The binder covers a largely helical patch on the tail terminator of an unclassified Caudoviricetes phage. The surface mixes aliphatic and aromatic side chains with a few polar ones, and loops flank it. The binder, an 84-residue minibinder, lays two helices across it.

Target sequence, possibly one domain of the protein: MADATEQIDNSILHDIKQMLGQEWDDTTYDLDMKILINGIFFNLHQVGVGPSDGFQIEDHTTLWSAFTGVTPQQLNAVKEYIFLRAKLAFDPGSNGFLITNLEKQADKLEWTLMVSADPPVPQSVLGEINE

Starting binder: SEELKEEIEELMEVILGLIAMRVSLVKQGKALKKDKSVSKEEKKAIKAILDAIFAALTEEIEELYEEVQELMAELAEEEAAEAQ

At one end of the patch are the target's loop residues T28 and Y29, with L31, D32 and F90 nearby. I35, L36 and N38 occupy the middle, and F42, Q46 and Q56 lie toward the other end. All structures and binding changes here are computed predictions, not observations. Each variant is built on and compared with the reference, the best design so far, which is initially the starting binder. Edited positions always belong to the binder.

## Histidines at 54 and 62

F to H at position 54, with E to H at position 62, is predicted to weaken binding greatly. Both sit on the second helix, where F54 grazes target T28 and E62 rests against target L31. Neither histidine keeps a steady contact. A polar ring may be a poor substitute for the nonpolar parts of these side chains, though either edit could be responsible.

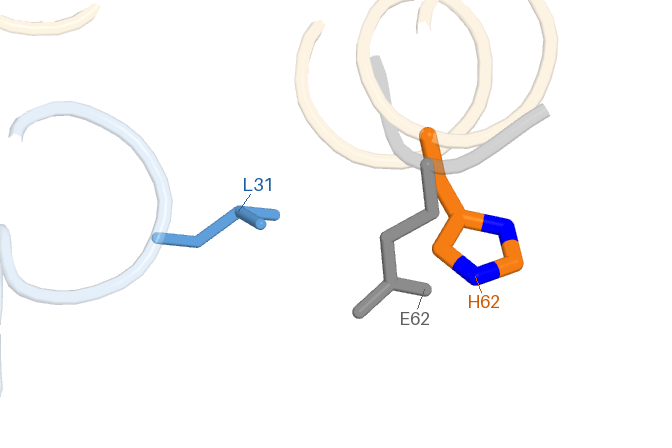
E to H at position 62 beside target L31, with the old side chain gray, the new one orange and the target blue. The close-ups each come from a single predicted structure, whose polar contacts are dashed; the description keeps to bonds found in a majority of the models.

## Tyrosine at 22

R to Y at position 22, on the first helix, is predicted to be very harmful. In the reference, R22 forms a salt bridge with target D32 and a hydrogen bond to the backbone of target T28. The variant cannot be placed on the target with confidence. Tyrosine is neutral and less flexible, so losing the charge pair is a likely cause.

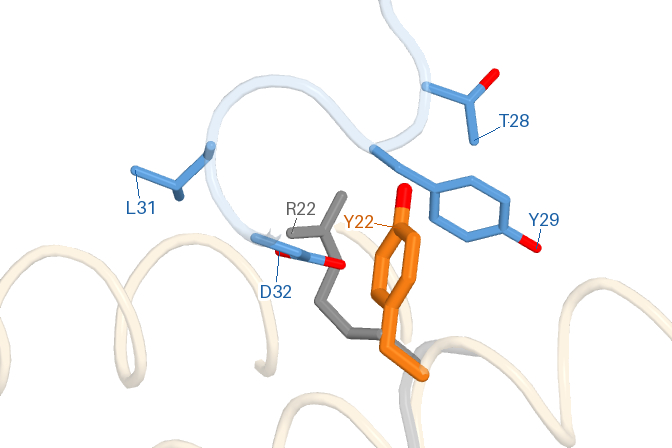
R to Y at position 22, laid onto the earlier design's pose, with target T28, Y29, L31 and D32.

## Isoleucine at 75

With L to I at position 75, predicted binding is essentially unchanged. Both isomers lean on target F42 from the second helix, suggesting that this ring accepts either shape. Binder Q69 loses its hydrogen bond to target Q56 at no apparent cost. The reference keeps leucine.

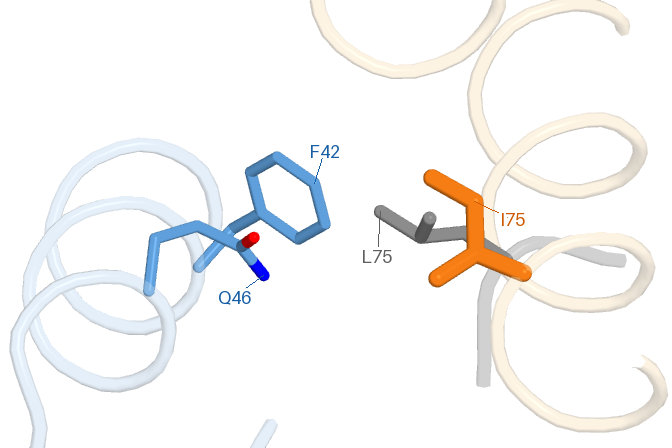
L to I at position 75, with target F42 and Q46.

## Leucine at 12, methionine at 22

Combining M to L at position 12 with R to M at position 22 is expected to give a much weaker binder. M12, on the first helix, normally lies against target I35, but this variant has no reliable placement. Methionine has much of arginine's reach without the charge to pair with target D32. That could explain the result, leaving the effect of L12 unknown.

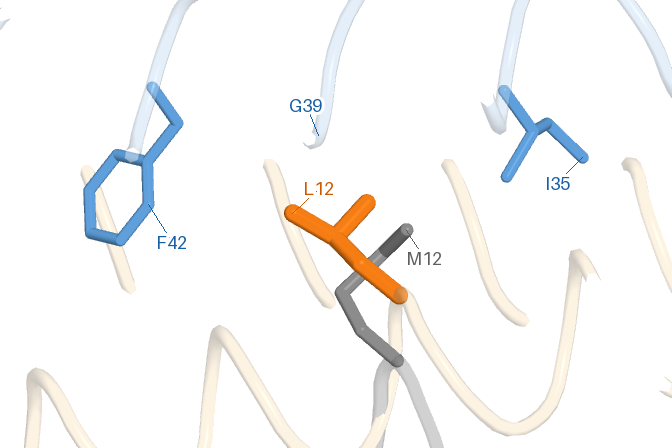
M to L at position 12, laid onto the earlier design's pose, with target I35, G39 and F42.

## Histidine at 12, leucine at 26

M to H at position 12 and V to L at position 26 are together predicted to weaken binding sharply. Farther along the first helix, L26 keeps valine's contacts with target T28 and Y29. H12, however, meets target G39 instead of I35, and binder K5 loses its hydrogen bond to target Q46. I suspect the lost hydrophobic cover on I35, although the larger leucine could contribute.

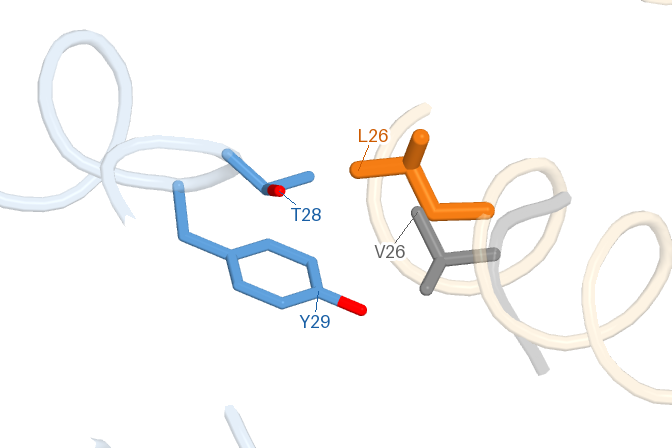
V to L at position 26, with target T28 and Y29.

## Phenylalanine at 65

Y to F at position 65 is predicted to do great harm. From the second helix, Y65 sets its ring against target I35 and hydrogen-bonds to target N38. Phenylalanine keeps the ring contact but cannot make the bond. Binder M12 and I15 also leave I35, and the bond from binder K5 to target Q46 disappears. The hydroxyl may therefore help seat the whole binder.

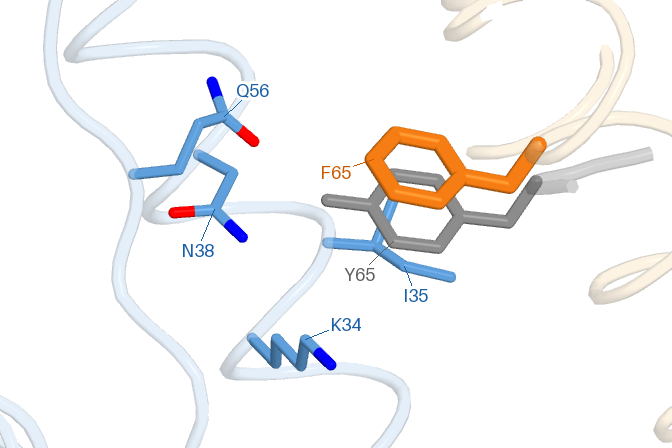
Y to F at position 65, with target K34, I35, N38 and Q56.

## Threonine at 22, serine at 65

A far weaker binder is expected from R to T at position 22 plus Y to S at position 65. Its position on the target is uncertain. Threonine cannot form a salt bridge with target D32, and serine, despite its hydroxyl, is probably too short to reach target N38 or cover I35. Either loss might suffice.

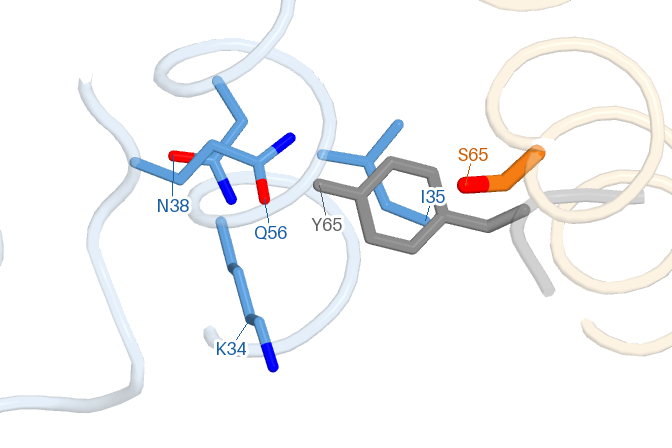
Y to S at position 65, with target K34, I35, N38 and Q56.

## Leucine at 23, methionine at 26

V to L at position 23, paired with V to M at position 26, is predicted to be strongly harmful. On the first helix, L23 still touches target Y29 and F90, while M26 keeps Y29 but loses target T28. That modest change hardly explains so large a penalty. Perhaps the longer side chains crowd a space that fits the valines.

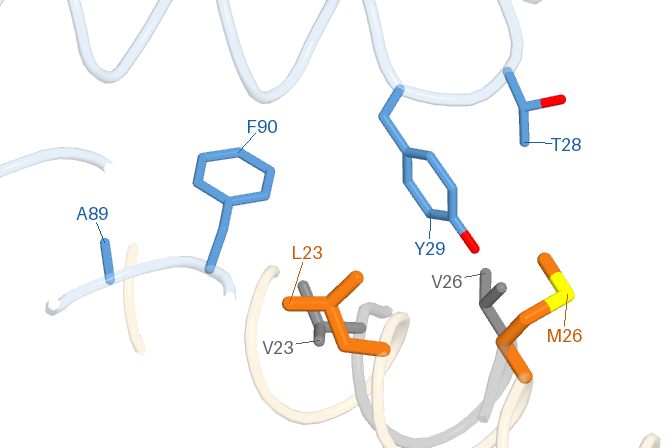
V to L at position 23 and V to M at position 26, with target T28, Y29, A89 and F90.

## Arginine at 12, lysine at 26

M to R at position 12, with V to K at position 26, is predicted to weaken binding. K26 retains contact with target T28 and Y29, but R12, like histidine earlier, trades target I35 for G39. Binder I19 also comes off I35, while binder Y65 gains a hydrogen bond to target Q56. Poorer burial of I35 is again plausible, though the edits cannot be separated.

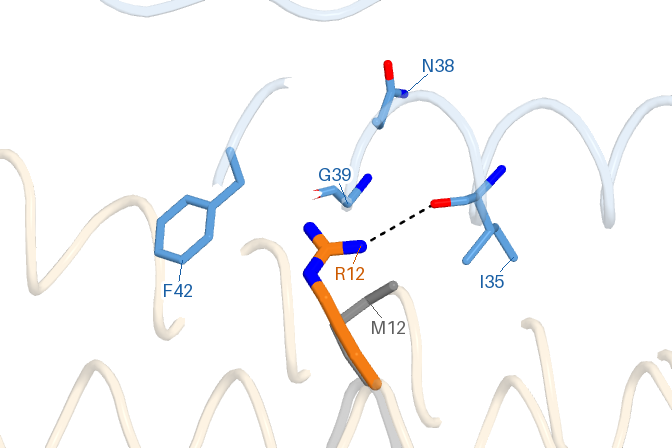
M to R at position 12, with target I35, N38, G39 and F42.

## Tyrosine at 16, arginine at 82

L to Y at position 16, with E to R at position 82, is predicted to strengthen binding. On the first helix, L16 only brushes target L36, whereas the larger tyrosine settles against it. Position 82, near the end of the second helix, has no stable target contact before or after. Filling the space beside L36 is the simpler explanation, but an indirect effect of the charge reversal remains possible. Both edits enter the new reference.

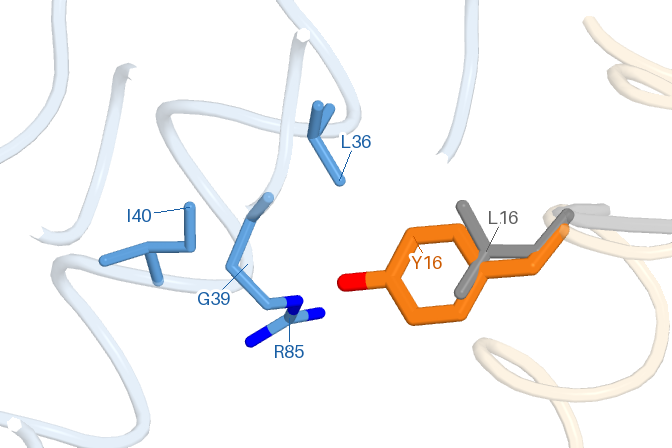
L to Y at position 16, with target L36, G39, I40 and R85.

## Alanine at 8, glutamate at 22

I to A at position 8 and R to E at position 22 are jointly predicted to be very harmful. Early in the first helix, alanine no longer reaches target F42 as isoleucine does. E22 puts a negative charge beside target D32, presumably turning attraction into repulsion. Binder I15 and I19 also lose target I35, so the disruption extends between the edited sites.

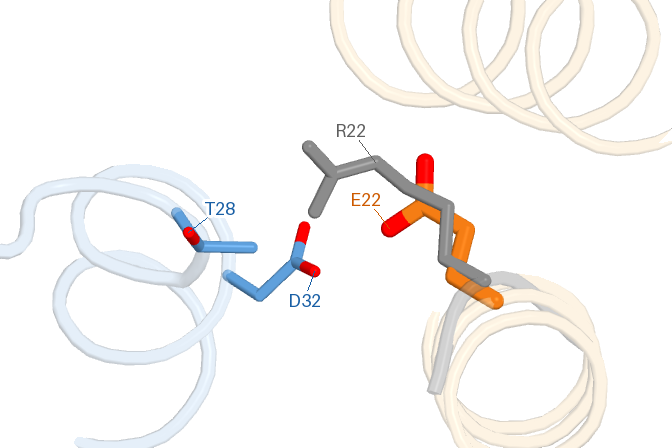
R to E at position 22, with target T28 and D32.

## Methionine at 8

I to M at position 8 is expected to make a weaker binder. Methionine still meets target F42, but binder K5, a turn away, loses both its hydrogen bond and its packing with target Q46. The compact, branched isoleucine may hold this end of the helix in place better than a flexible chain does.

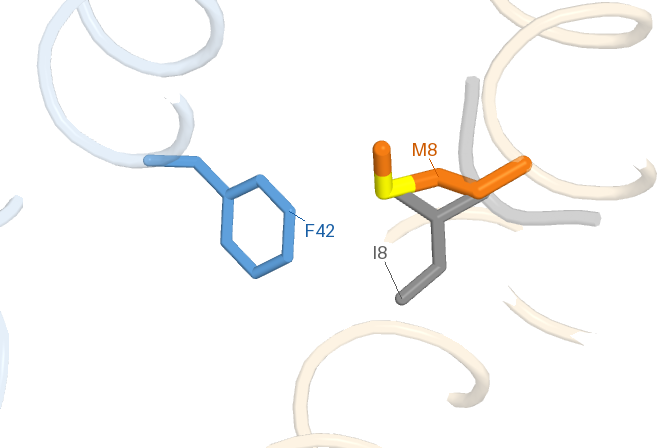
I to M at position 8, with target F42.

## Tyrosine at 22, lysine at 75

R to Y at position 22, now with L to K at position 75, is predicted to weaken binding severely. No trustworthy arrangement of the complex emerges. Tyrosine cannot replace the salt bridge to target D32, and lysine brings a charge where leucine meets target F42. Since Y22 alone has a similar predicted effect on the starting binder, we learn little about K75.

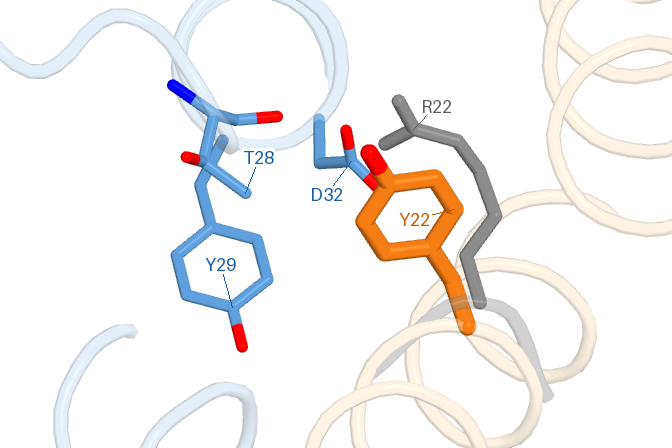
R to Y at position 22, laid onto the earlier design's pose, with target T28, Y29 and D32.

## Lysine at 22

R to K at position 22 is predicted to be helpful. Lysine preserves the salt bridge and also lies snugly against target D32, while binder F54 comes to rest on target T28. The gain comes even though binder I15 and I19 leave target I35 and binder K5 stops packing against target Q46. Positive charge appears to be the key requirement, with the slimmer lysine perhaps fitting more closely. This variant becomes the reference.

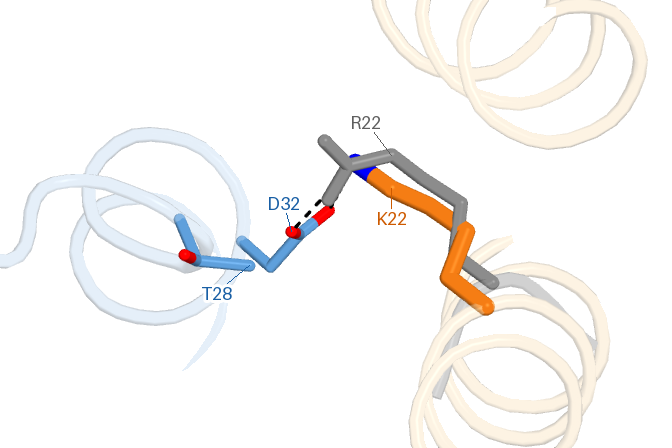
R to K at position 22, with target T28 and D32.

## Glutamine at 62

E to Q at position 62 is predicted to be harmless. Glutamine rests on target L31 just as glutamate does, suggesting that their shared length and shape matter more than charge. The reference retains glutamate.

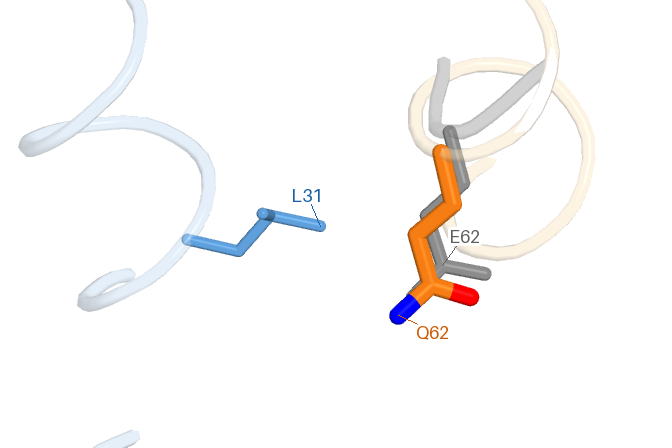
E to Q at position 62, with target L31.

## Glutamate at 52

A to E at position 52 leaves predicted binding about the same. Neither residue at this second-helix position steadily touches the target, which probably explains why the added charge is tolerated. The edit is not kept.

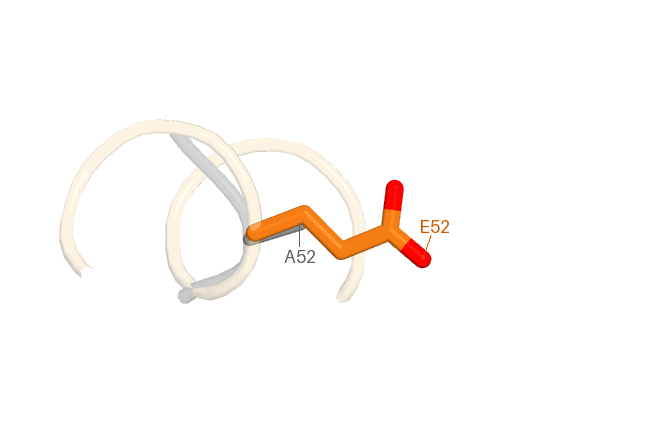
A to E at position 52, with no target residue close enough to be drawn.

## Leucine at 72

For M to L at position 72, the prediction is no real change in binding. Leucine takes over methionine's contact with target F42 from the second helix, and binder K5 regains its packing against target Q46. Either hydrophobic side chain seems adequate, and methionine stays.

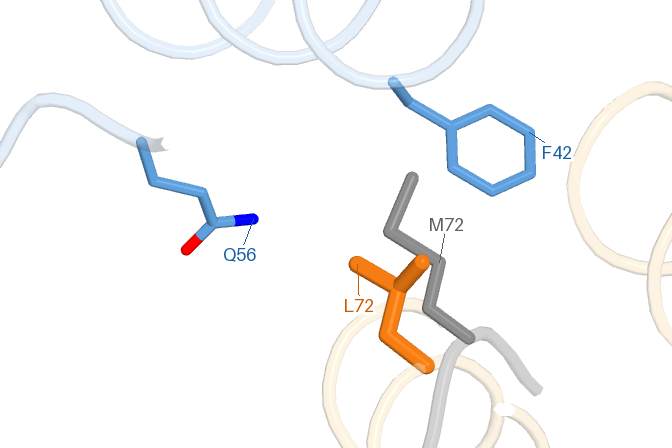
M to L at position 72, with target F42 and Q56.

## What the target asks of a binder

The best design carries L to Y at position 16, R to K at position 22 and E to R at position 82. It has a confidently modelled interface and is expected to be a stronger binder than the starting design.

Final binder: SEELKEEIEELMEVIYGLIAMKVSLVKQGKALKKDKSVSKEEKKAIKAILDAIFAALTEEIEELYEEVQELMAELAEEEAARAQ

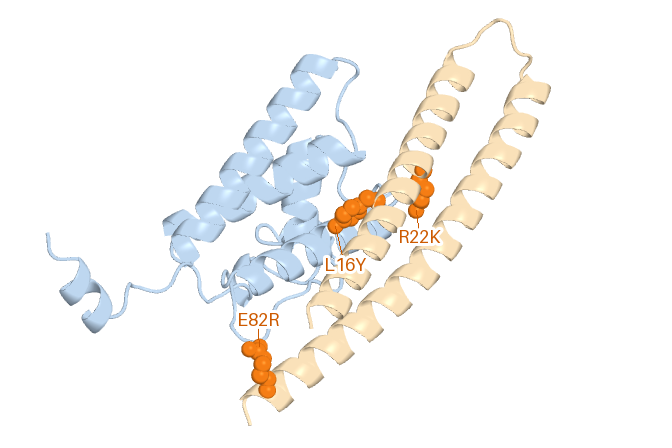
The whole final complex, with the target pale blue, the binder pale orange and the side chains that differ from the start as orange spheres.

The predictions favor a positive charge at binder position 22 facing target D32, with lysine ahead of arginine. They also favor tyrosine at 65, covering target I35 and hydrogen-bonding to N38. Around these anchors the interface is mostly hydrophobic: binder M12 meets target I35, I19 and V23 meet target F90, and V23 and V26 meet target Y29. Binder Y16 against target L36 looks useful, though it is only tested alongside R82.

Target F42 takes nonpolar side chains from binder positions 8, 72 and 75, with isoleucine preferred over methionine at 8 and some freedom at the other two. Binder F54 covers target T28, and either glutamate or glutamine at 62 suits target L31.

The predictions argue most clearly against a neutral or acidic residue at 22 and against removing the hydroxyl at 65. On the less certain evidence of paired edits, they also discourage polar residues at 12, larger ones at 23 and 26, and histidines at 54 and 62.